The target is a peptidyl-prolyl cis-trans isomerase from Chloroflexota.

Target sequence: MHACLSQLKTTPTPTAGSANPPALTGTPVNLSGGLQYYDVRVGCGPAAQSGSNVSLEYTSWLKRRGKKFDSSYDRQGQPLTFQLGQGKVIPGFDQGLDGMKQGGERIIIIPPALGYGAQANGPIPANSVLIFDVVMGSIS

Starting nanobody binder, numbered sequentially rather than by an antibody scheme: QVQLVESGGGLVQAGGSLRLSCAASGFTLSNANIYWYRQAPGKEREWVAAITQLVSDPEYADSVKGRFTISRDNAKNTVYLQMNSLKPEDTAVYYCYVEDEDDYWGQGTQVTVSA

Predicted structure:
Amino acid sequence: MHACLSQLKTTPTPTAGSANPPALTGTPVNLSGGLQYYDVRVGCGPAAQSGSNVSLEYTSWLKRRGKKFDSSYDRQGQPLTFQLGQGKVIPGFDQGLDGMKQGGERIIIIPPALGYGAQANGPIPANSVLIFDVVMGSIS
Amino acid sequence: QVQLVESGGGLVQAGGSLRLSCAASGFTLSNANIYWYRQAPGKEREWVAAITQLVSDPEYADSVKGRFTISRDNAKNTVYLQMNSLKPEDTAVYYCYVEDEDDYWGQGTQVTVSA
């Protein structure tokens, strides 16, 4: 077993997703379409790519007011599992997760064009910029 | 005025099936995040199933995968929980929970699964 994976298994489960978004420190990585991310912690082992099956925890907020609107931690901490790059999630989430390594934590800033667009969508107002905090679990 | 009304609960033998309904009024379910939760006596409320705007496929708690199906009928503004292969462990009050501009809980419907 890779040494990094052993370390990850001893990490306590984070407390349920915070009501407030994390402070953004440092310089983001800029991606196409205005997508940005900040690596809070770079994981180890193979990186996620299109076609990878990922299992992760996340919390999301509206950037404008910092309002939380979703979190896997609010569902008993059961990870979200899906195949990356297949359009199973909003485009900014698919693209922002590319390259993450197991055990990493990344903040992804998703512009409306890669999120929920110009129309209001459930708890999300029109033209919302989104903040996701993602903790990557397994990649296969 | 937003209301959520659950129905379809009852007493059923193990291995049986029930379909729960959650009818919404005062807003449109098609854009909402929609969840089923349940609470057994003496236990904390637990998540069961979800339809969210993040993920195209419905999500299920591991304890119910393959047995329960969440669905939405936009014409009736109603969400369903089809529960198959019921076990005594599924005995609980089932609540629908909806996130839209505000958060709304239904009043719950009792499901009792006898051995």

All structures and binding outcomes here are computed predictions, not experimental measurements.

The first step is N33L/D57S. Binder N33, in CDR1, only grazes target F69 and P123, while D57, in CDR2, forms a salt bridge with target K88. The pair is a predicted loser for binding, by a wide margin. L33 rests against target P123, but S57 has no lasting contact, and binder Y35 loses touch with target R75. The added nonpolar contact apparently fails to offset these losses, though neither edit can be blamed alone. The starting sequence remains the working design.

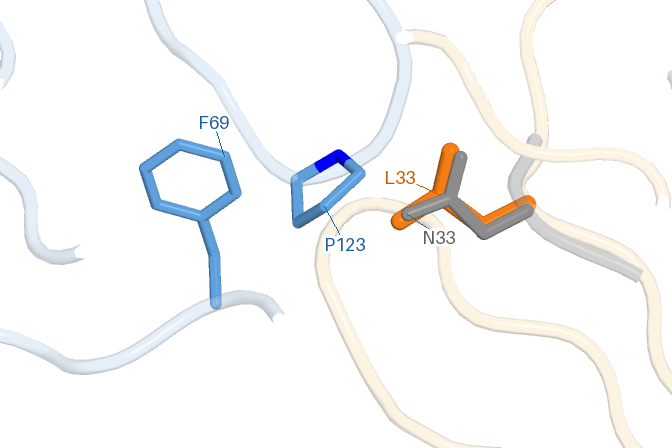
N33L beside target F69 and P123, with the old side chain in gray, the new one in orange and target residues in blue. Dashes in these pictures mark polar contacts in a single prediction; only those that persist from model to model count as bonds in the text.

L54D changes a CDR2 leucine that sits among target Y58, I90, F93 and F132 and hydrogen bonds through its backbone to target I90 and Y116. In terms of predicted binding, the edit is a large setback, and it is discarded. The variant cannot be placed reliably on the target, probably because burying a carboxylate in this hydrophobic pocket strips it of water with little compensation.

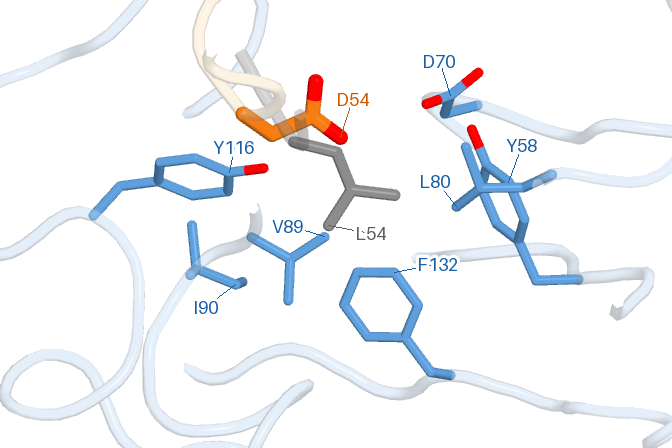
L54D, laid onto the earlier design's pose, with target Y58, I90, Y116 and F132 among the surrounding residues.

Y35H replaces a CDR1 tyrosine that lies against target R75. The computed affinity of this variant declines, so tyrosine stays. H35 still meets target R75, but contacts shift elsewhere: new hydrogen bonds reach the target backbone at F69 and D74, while the binder backbone loses bonds to target G122 and Q78. These mixed changes offer no clear explanation.

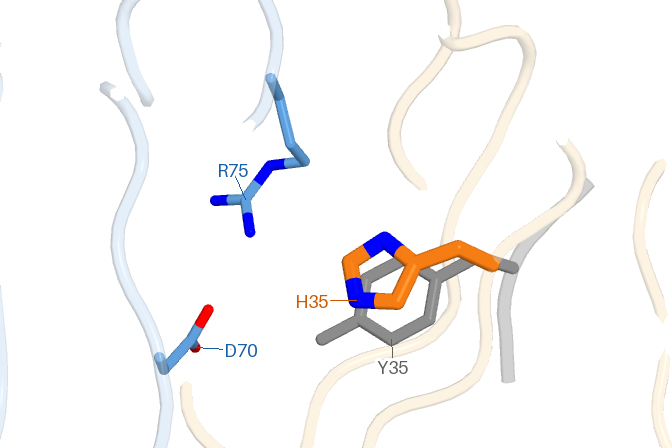
Y35H with target D70 and R75.

L54F/D57Y alters both the binder's pocket leucine and the aspartate paired with target K88. This form is predicted to perform on a par with the working design and is not adopted. F54 occupies the same pocket and also reaches target L80 and V89. Y57 trades the salt bridge for contact with target F82 and K88 and a hydrogen bond to the backbone of target T81. Contacts lost at binder N31, Y35 and Q53 may cancel these gains.

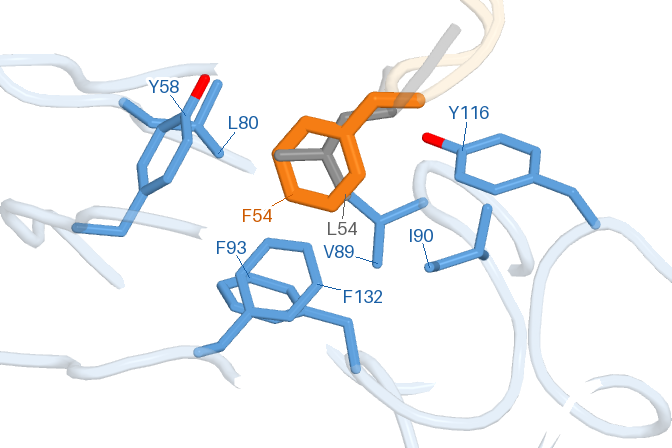
L54F among target Y58, L80, V89, I90, F93, Y116 and F132.

S56R replaces a CDR2 serine whose side chain and backbone both hydrogen bond to the backbone of target K88. With the edit applied, binding is expected to be maintained, and the working design is unchanged. R56 keeps the bond between backbones and lies along target K88, which may make up for the missing hydroxyl bond.

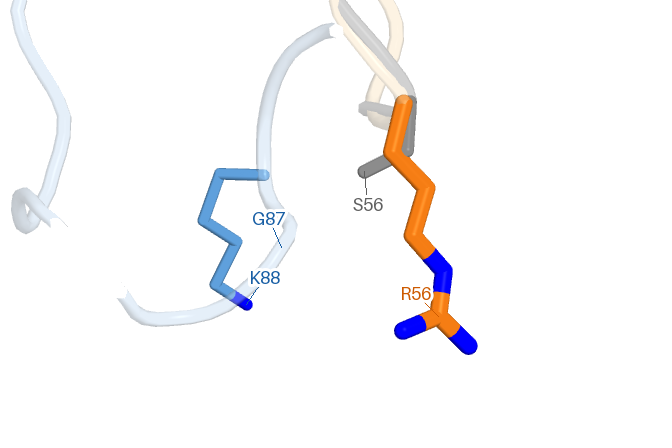
S56R with target G87 and K88.

S56T edits the same serine next to target K88. Should it be adopted, the target is predicted to be held about as tightly, so serine stays. T56 preserves both hydrogen bonds and adds some packing against target K88, but its extra methyl group seems to contribute little.

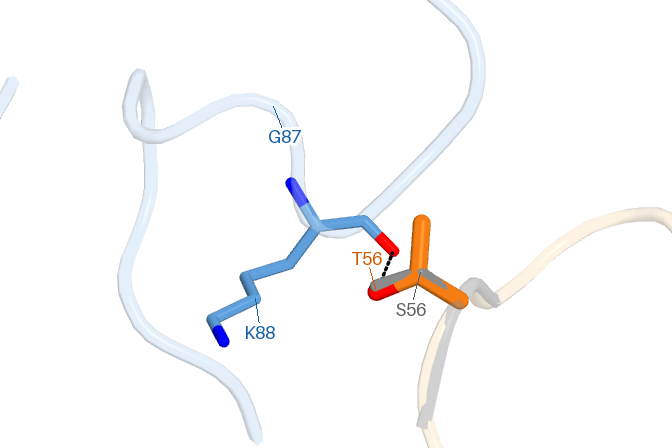
S56T with target G87 and K88.

E59G removes a CDR2 side chain that forms a salt bridge with target R75 and touches target L80. The edit counts as a loser for predicted binding and is dropped. G59 makes no persistent contact. Hydrogen bonds appear at binder N33 and Y37, but they probably cannot replace the glutamate's charge pairing and packing, and glycine may also loosen the local backbone.

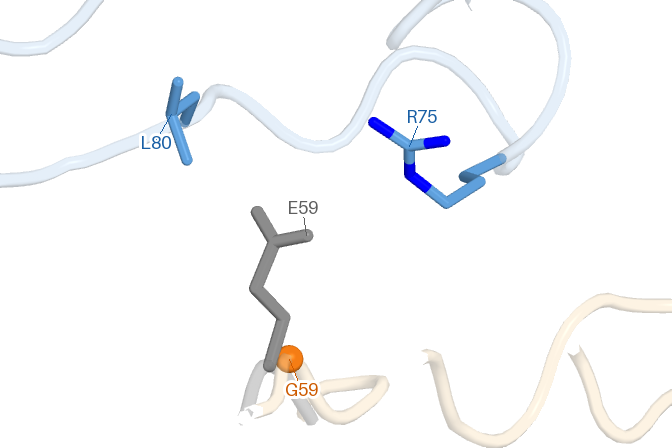
E59G with target R75 and L80.

The next step is Q53E/E101Q. Binder Q53, in CDR2, rests against target Y116 and N121 and bonds to the former through its backbone, while E101, in CDR3, only brushes target K67 and G122. In terms of modelled binding, the pair falls behind the working design and is rejected. E53 keeps the packing without the hydrogen bond, and Q101 bonds to the backbone of target G122. A negative charge may be poorly suited to the uncharged surface around target Y116, although this step does not separate the edits.

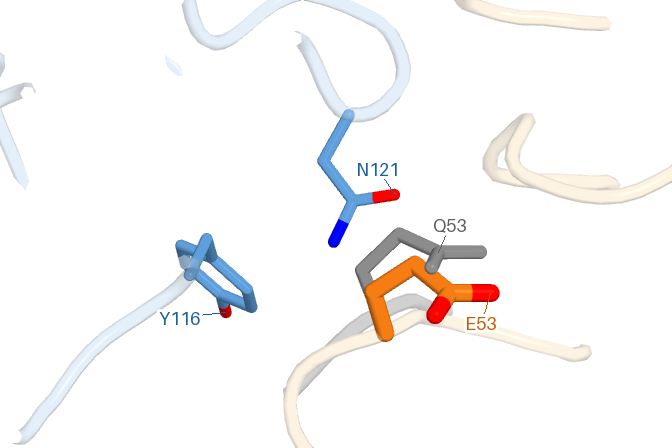
Q53E with target Y116 and N121.

Q53L/S56R changes the binder glutamine beside target Y116 and N121 together with the serine bonded to target K88. The predicted affinity improves, and this variant becomes the working design. L53 gives up the backbone hydrogen bond but extends its packing to target P123. R56 holds on to target K88 and bonds to the backbone of target G87, while binder L54 gains contact with target V89. Because S56R alone is neutral, the gain likely depends on Q53L, by itself or in concert with the arginine. A nonpolar side chain plausibly suits the tyrosine and proline rings here.

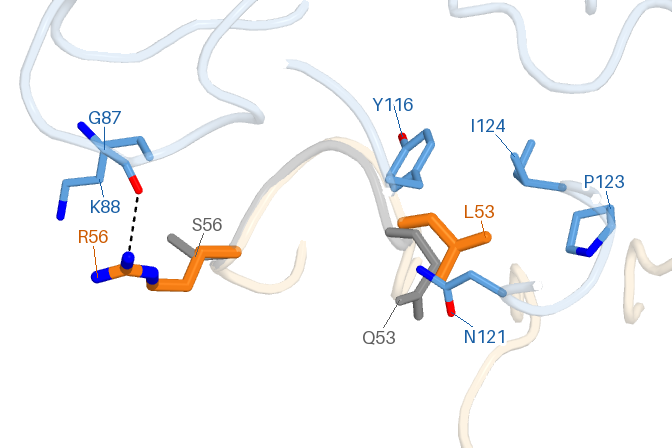
Q53L/S56R with target G87, K88, Y116, N121, P123 and I124.

Y35K returns to the binder tyrosine that leans on target R75. Against the target, this form is computed to do about as well as the working design, and it is not kept. K35 puts a positive charge near target R75 in place of the ring contact. The contacts do not explain why this is tolerated when histidine is not.

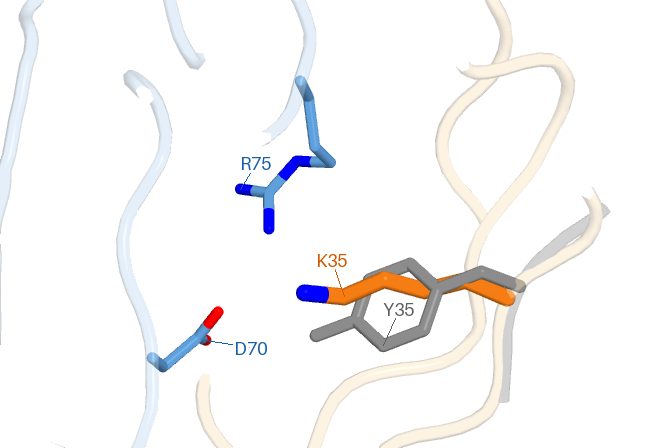
Y35K with target D70 and R75.

N33R replaces a CDR1 asparagine that now hydrogen bonds to the backbone of target F69. With this edit, predicted binding is essentially maintained, and asparagine stays. R33 lies against target F69 and P123 and forms a salt bridge with target D70. Meanwhile, binder Y35, L54 and R56 lose contacts with target R75, V89 and G87, respectively, so the new salt bridge may come at the expense of other parts of the interface.

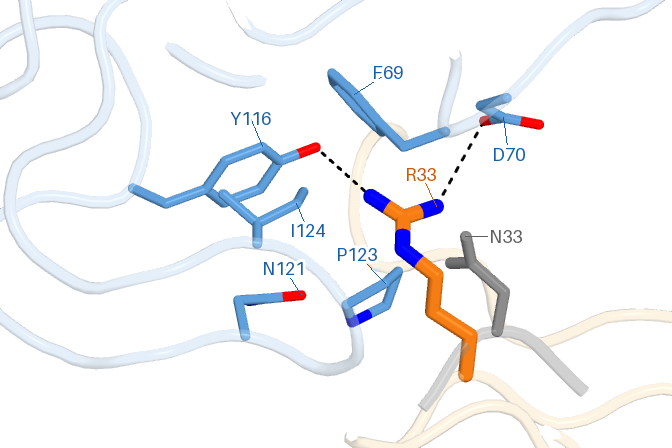
N33R with nearby target residues, including F69, D70 and P123.

E99R reverses the charge of a CDR3 residue that makes only glancing contact with target F69 and P123. With its adoption, the target is expected to be held more tightly, and the edit joins the working design. R99 settles against target F69, and binder Y35 gains a hydrogen bond to target D70. Arginine's long chain and flat guanidinium group suit an aromatic neighbor, which may explain the gain. It comes even though binder D57 loses its salt bridge with target K88 and binder E59 its contact with target L80.

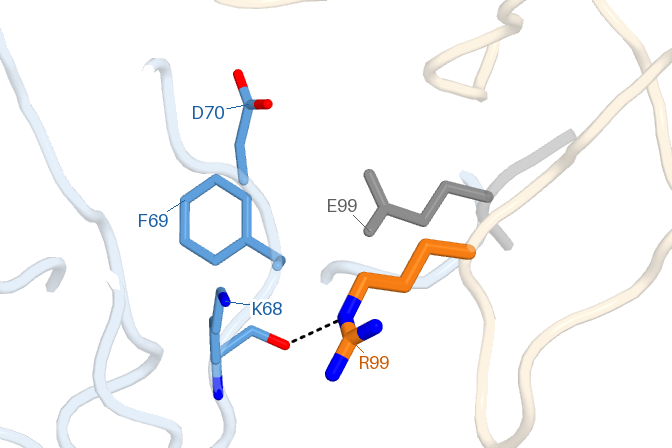
E99R with target K68, F69 and D70.

V55W enlarges a CDR2 valine that touches target L80. The prediction makes it a heavy loser for binding, and valine is retained. W55 reaches target F82, K88 and V89 as well as L80, so the contacts alone do not account for the loss. One possibility is that the bulky indole strains the loop that seats binder L54 in its pocket.

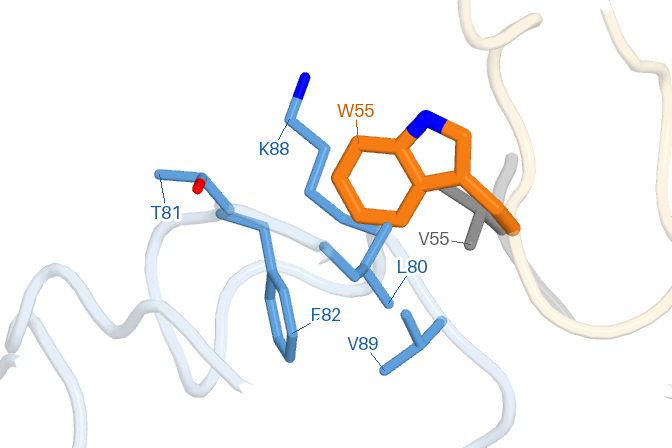
V55W with target L80, T81, F82, K88 and V89.

R99E/E101W reverts the binder arginine lying on target F69 and replaces a CDR3 glutamate that scarcely reaches target K67. For predicted binding, this is a move backward, and neither edit is kept. E99 makes only marginal contacts, while W101 rests against target K67 and bonds to it through its own backbone. Losing the arginine is a likely cause, given its earlier benefit, but the tryptophan's own effect is unresolved.

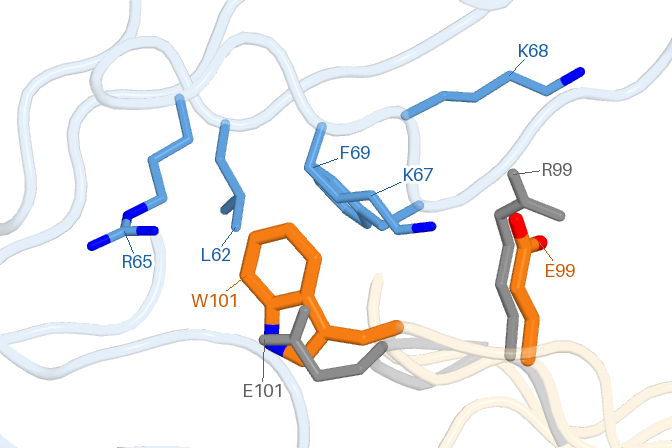
R99E/E101W with target L62, R65, K67, K68 and F69.

In N31Y/E101Q, the original CDR1 asparagine touches target N121 and shares a backbone hydrogen bond with target G122, and the glutamate again just skims target K67. The variant's computed affinity holds steady, leaving the working design as it is. Y31 reproduces the asparagine's contacts, and the Q101 backbone bonds to target K67. Both hydrogen bonds use the binder's main chain, which may be why the side chains can change with little net effect.

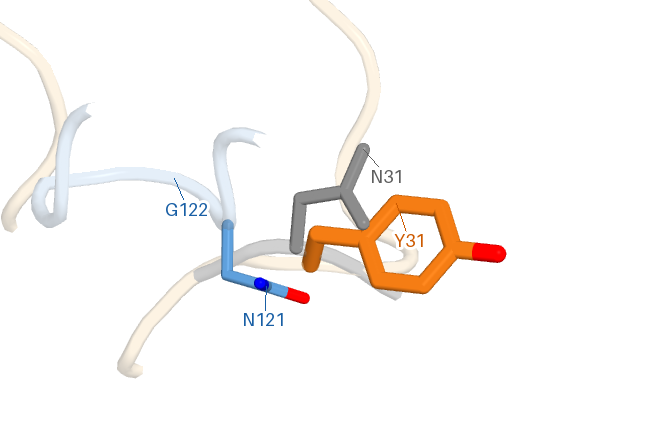
N31Y with target N121 and G122.

D100G removes a CDR3 side chain in faint contact with target K67 and P123. This form is predicted to perform better than the working design and takes its place. The G100 backbone hydrogen bonds to target K67, and binder A32 and V98 close in on target P123. Glycine's small size and flexibility may let the loop fit more closely. That seems to outweigh binder R99 approaching the like-charged target K67, along with lost contacts from binder N31 to target G122 and from binder L54 to target V89.

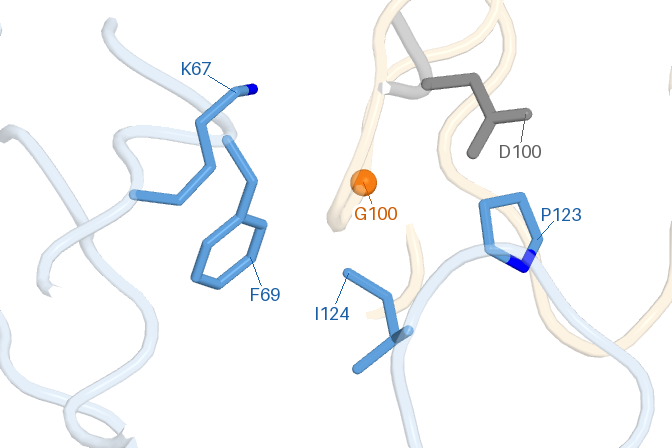
D100G with target K67, F69, P123 and I124.

T52I changes a CDR2 threonine at the very edge of contact with target D70 and R75. With it applied, binding is expected to stay about the same, and it is not carried forward. I52 remains marginal to the interface, which may explain the lack of effect. Binder E59 exchanges its salt bridge with target R75 for contact with target L80.

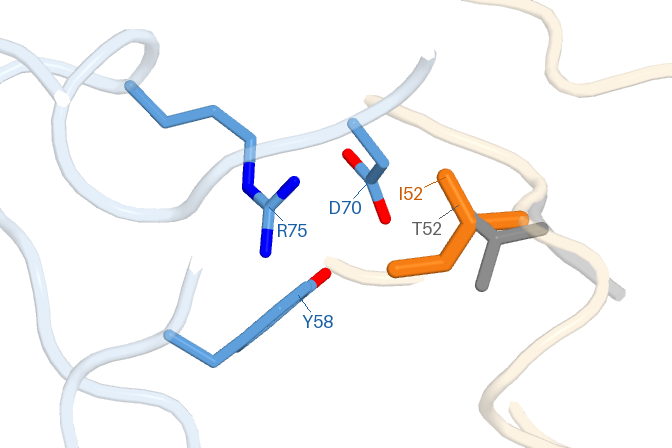
T52I with target Y58, D70 and R75.

The best design overall carries Q53L/S56R/E99R/D100G. It is predicted to bind far better than the starting nanobody, and its interface is modelled with confidence.

Final sequence: QVQLVESGGGLVQAGGSLRLSCAASGFTLSNANIYWYRQAPGKEREWVAAITLLVRDPEYADSVKGRFTISRDNAKNTVYLQMNSLKPEDTAVYYCYVRGEDDYWGQGTQVTVSA

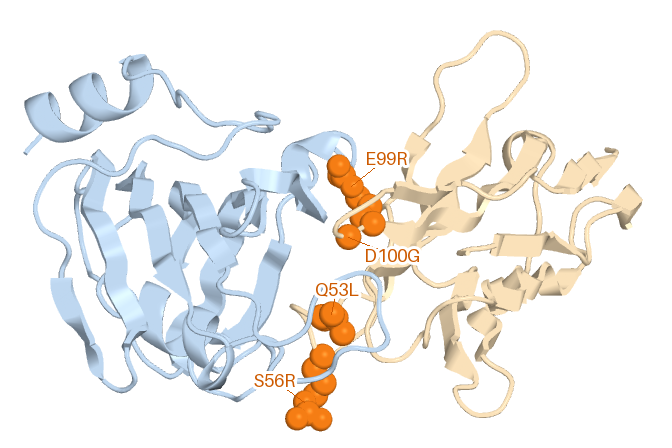
The whole final complex, with the target in pale blue, the binder in pale orange and the side chains that differ from the start as orange spheres.

For this target, the predictions favor a hydrophobic anchor at binder position 54, in the pocket lined by target Y58, I90, F93 and F132. Leucine serves well, and phenylalanine is tolerated when paired with D57Y. Around that anchor, they favor a nonpolar leucine at 53 against target Y116, a compact valine at 55 against target L80, and glutamate over glycine at 59 near target R75. Binder position 56 bonds to target K88 through its backbone and accepts serine, threonine or arginine.

In CDR3, the predictions favor arginine at 99, which in the final model lies on target F69 and pairs with target D74, and glycine at 100. In that model, binder E101 forms salt bridges with target R64 and R65, and binder D103 with target K67. Binder F27, A32 and V98 gather around target P123, while binder Y35 and framework residues Y37, W47, Y60 and D62 engage the target stretch from D70 to Q78.

The predictions argue most strongly against aspartate in the pocket at binder position 54, tryptophan's bulk at 55 and the N33L/D57S pair. They also disfavor histidine at 35, glycine at 59 and the combinations that put glutamate at 53 or 99. Extra contacts or a new salt bridge do not by themselves improve predicted binding, so each edit is best judged by its effect on the whole interface.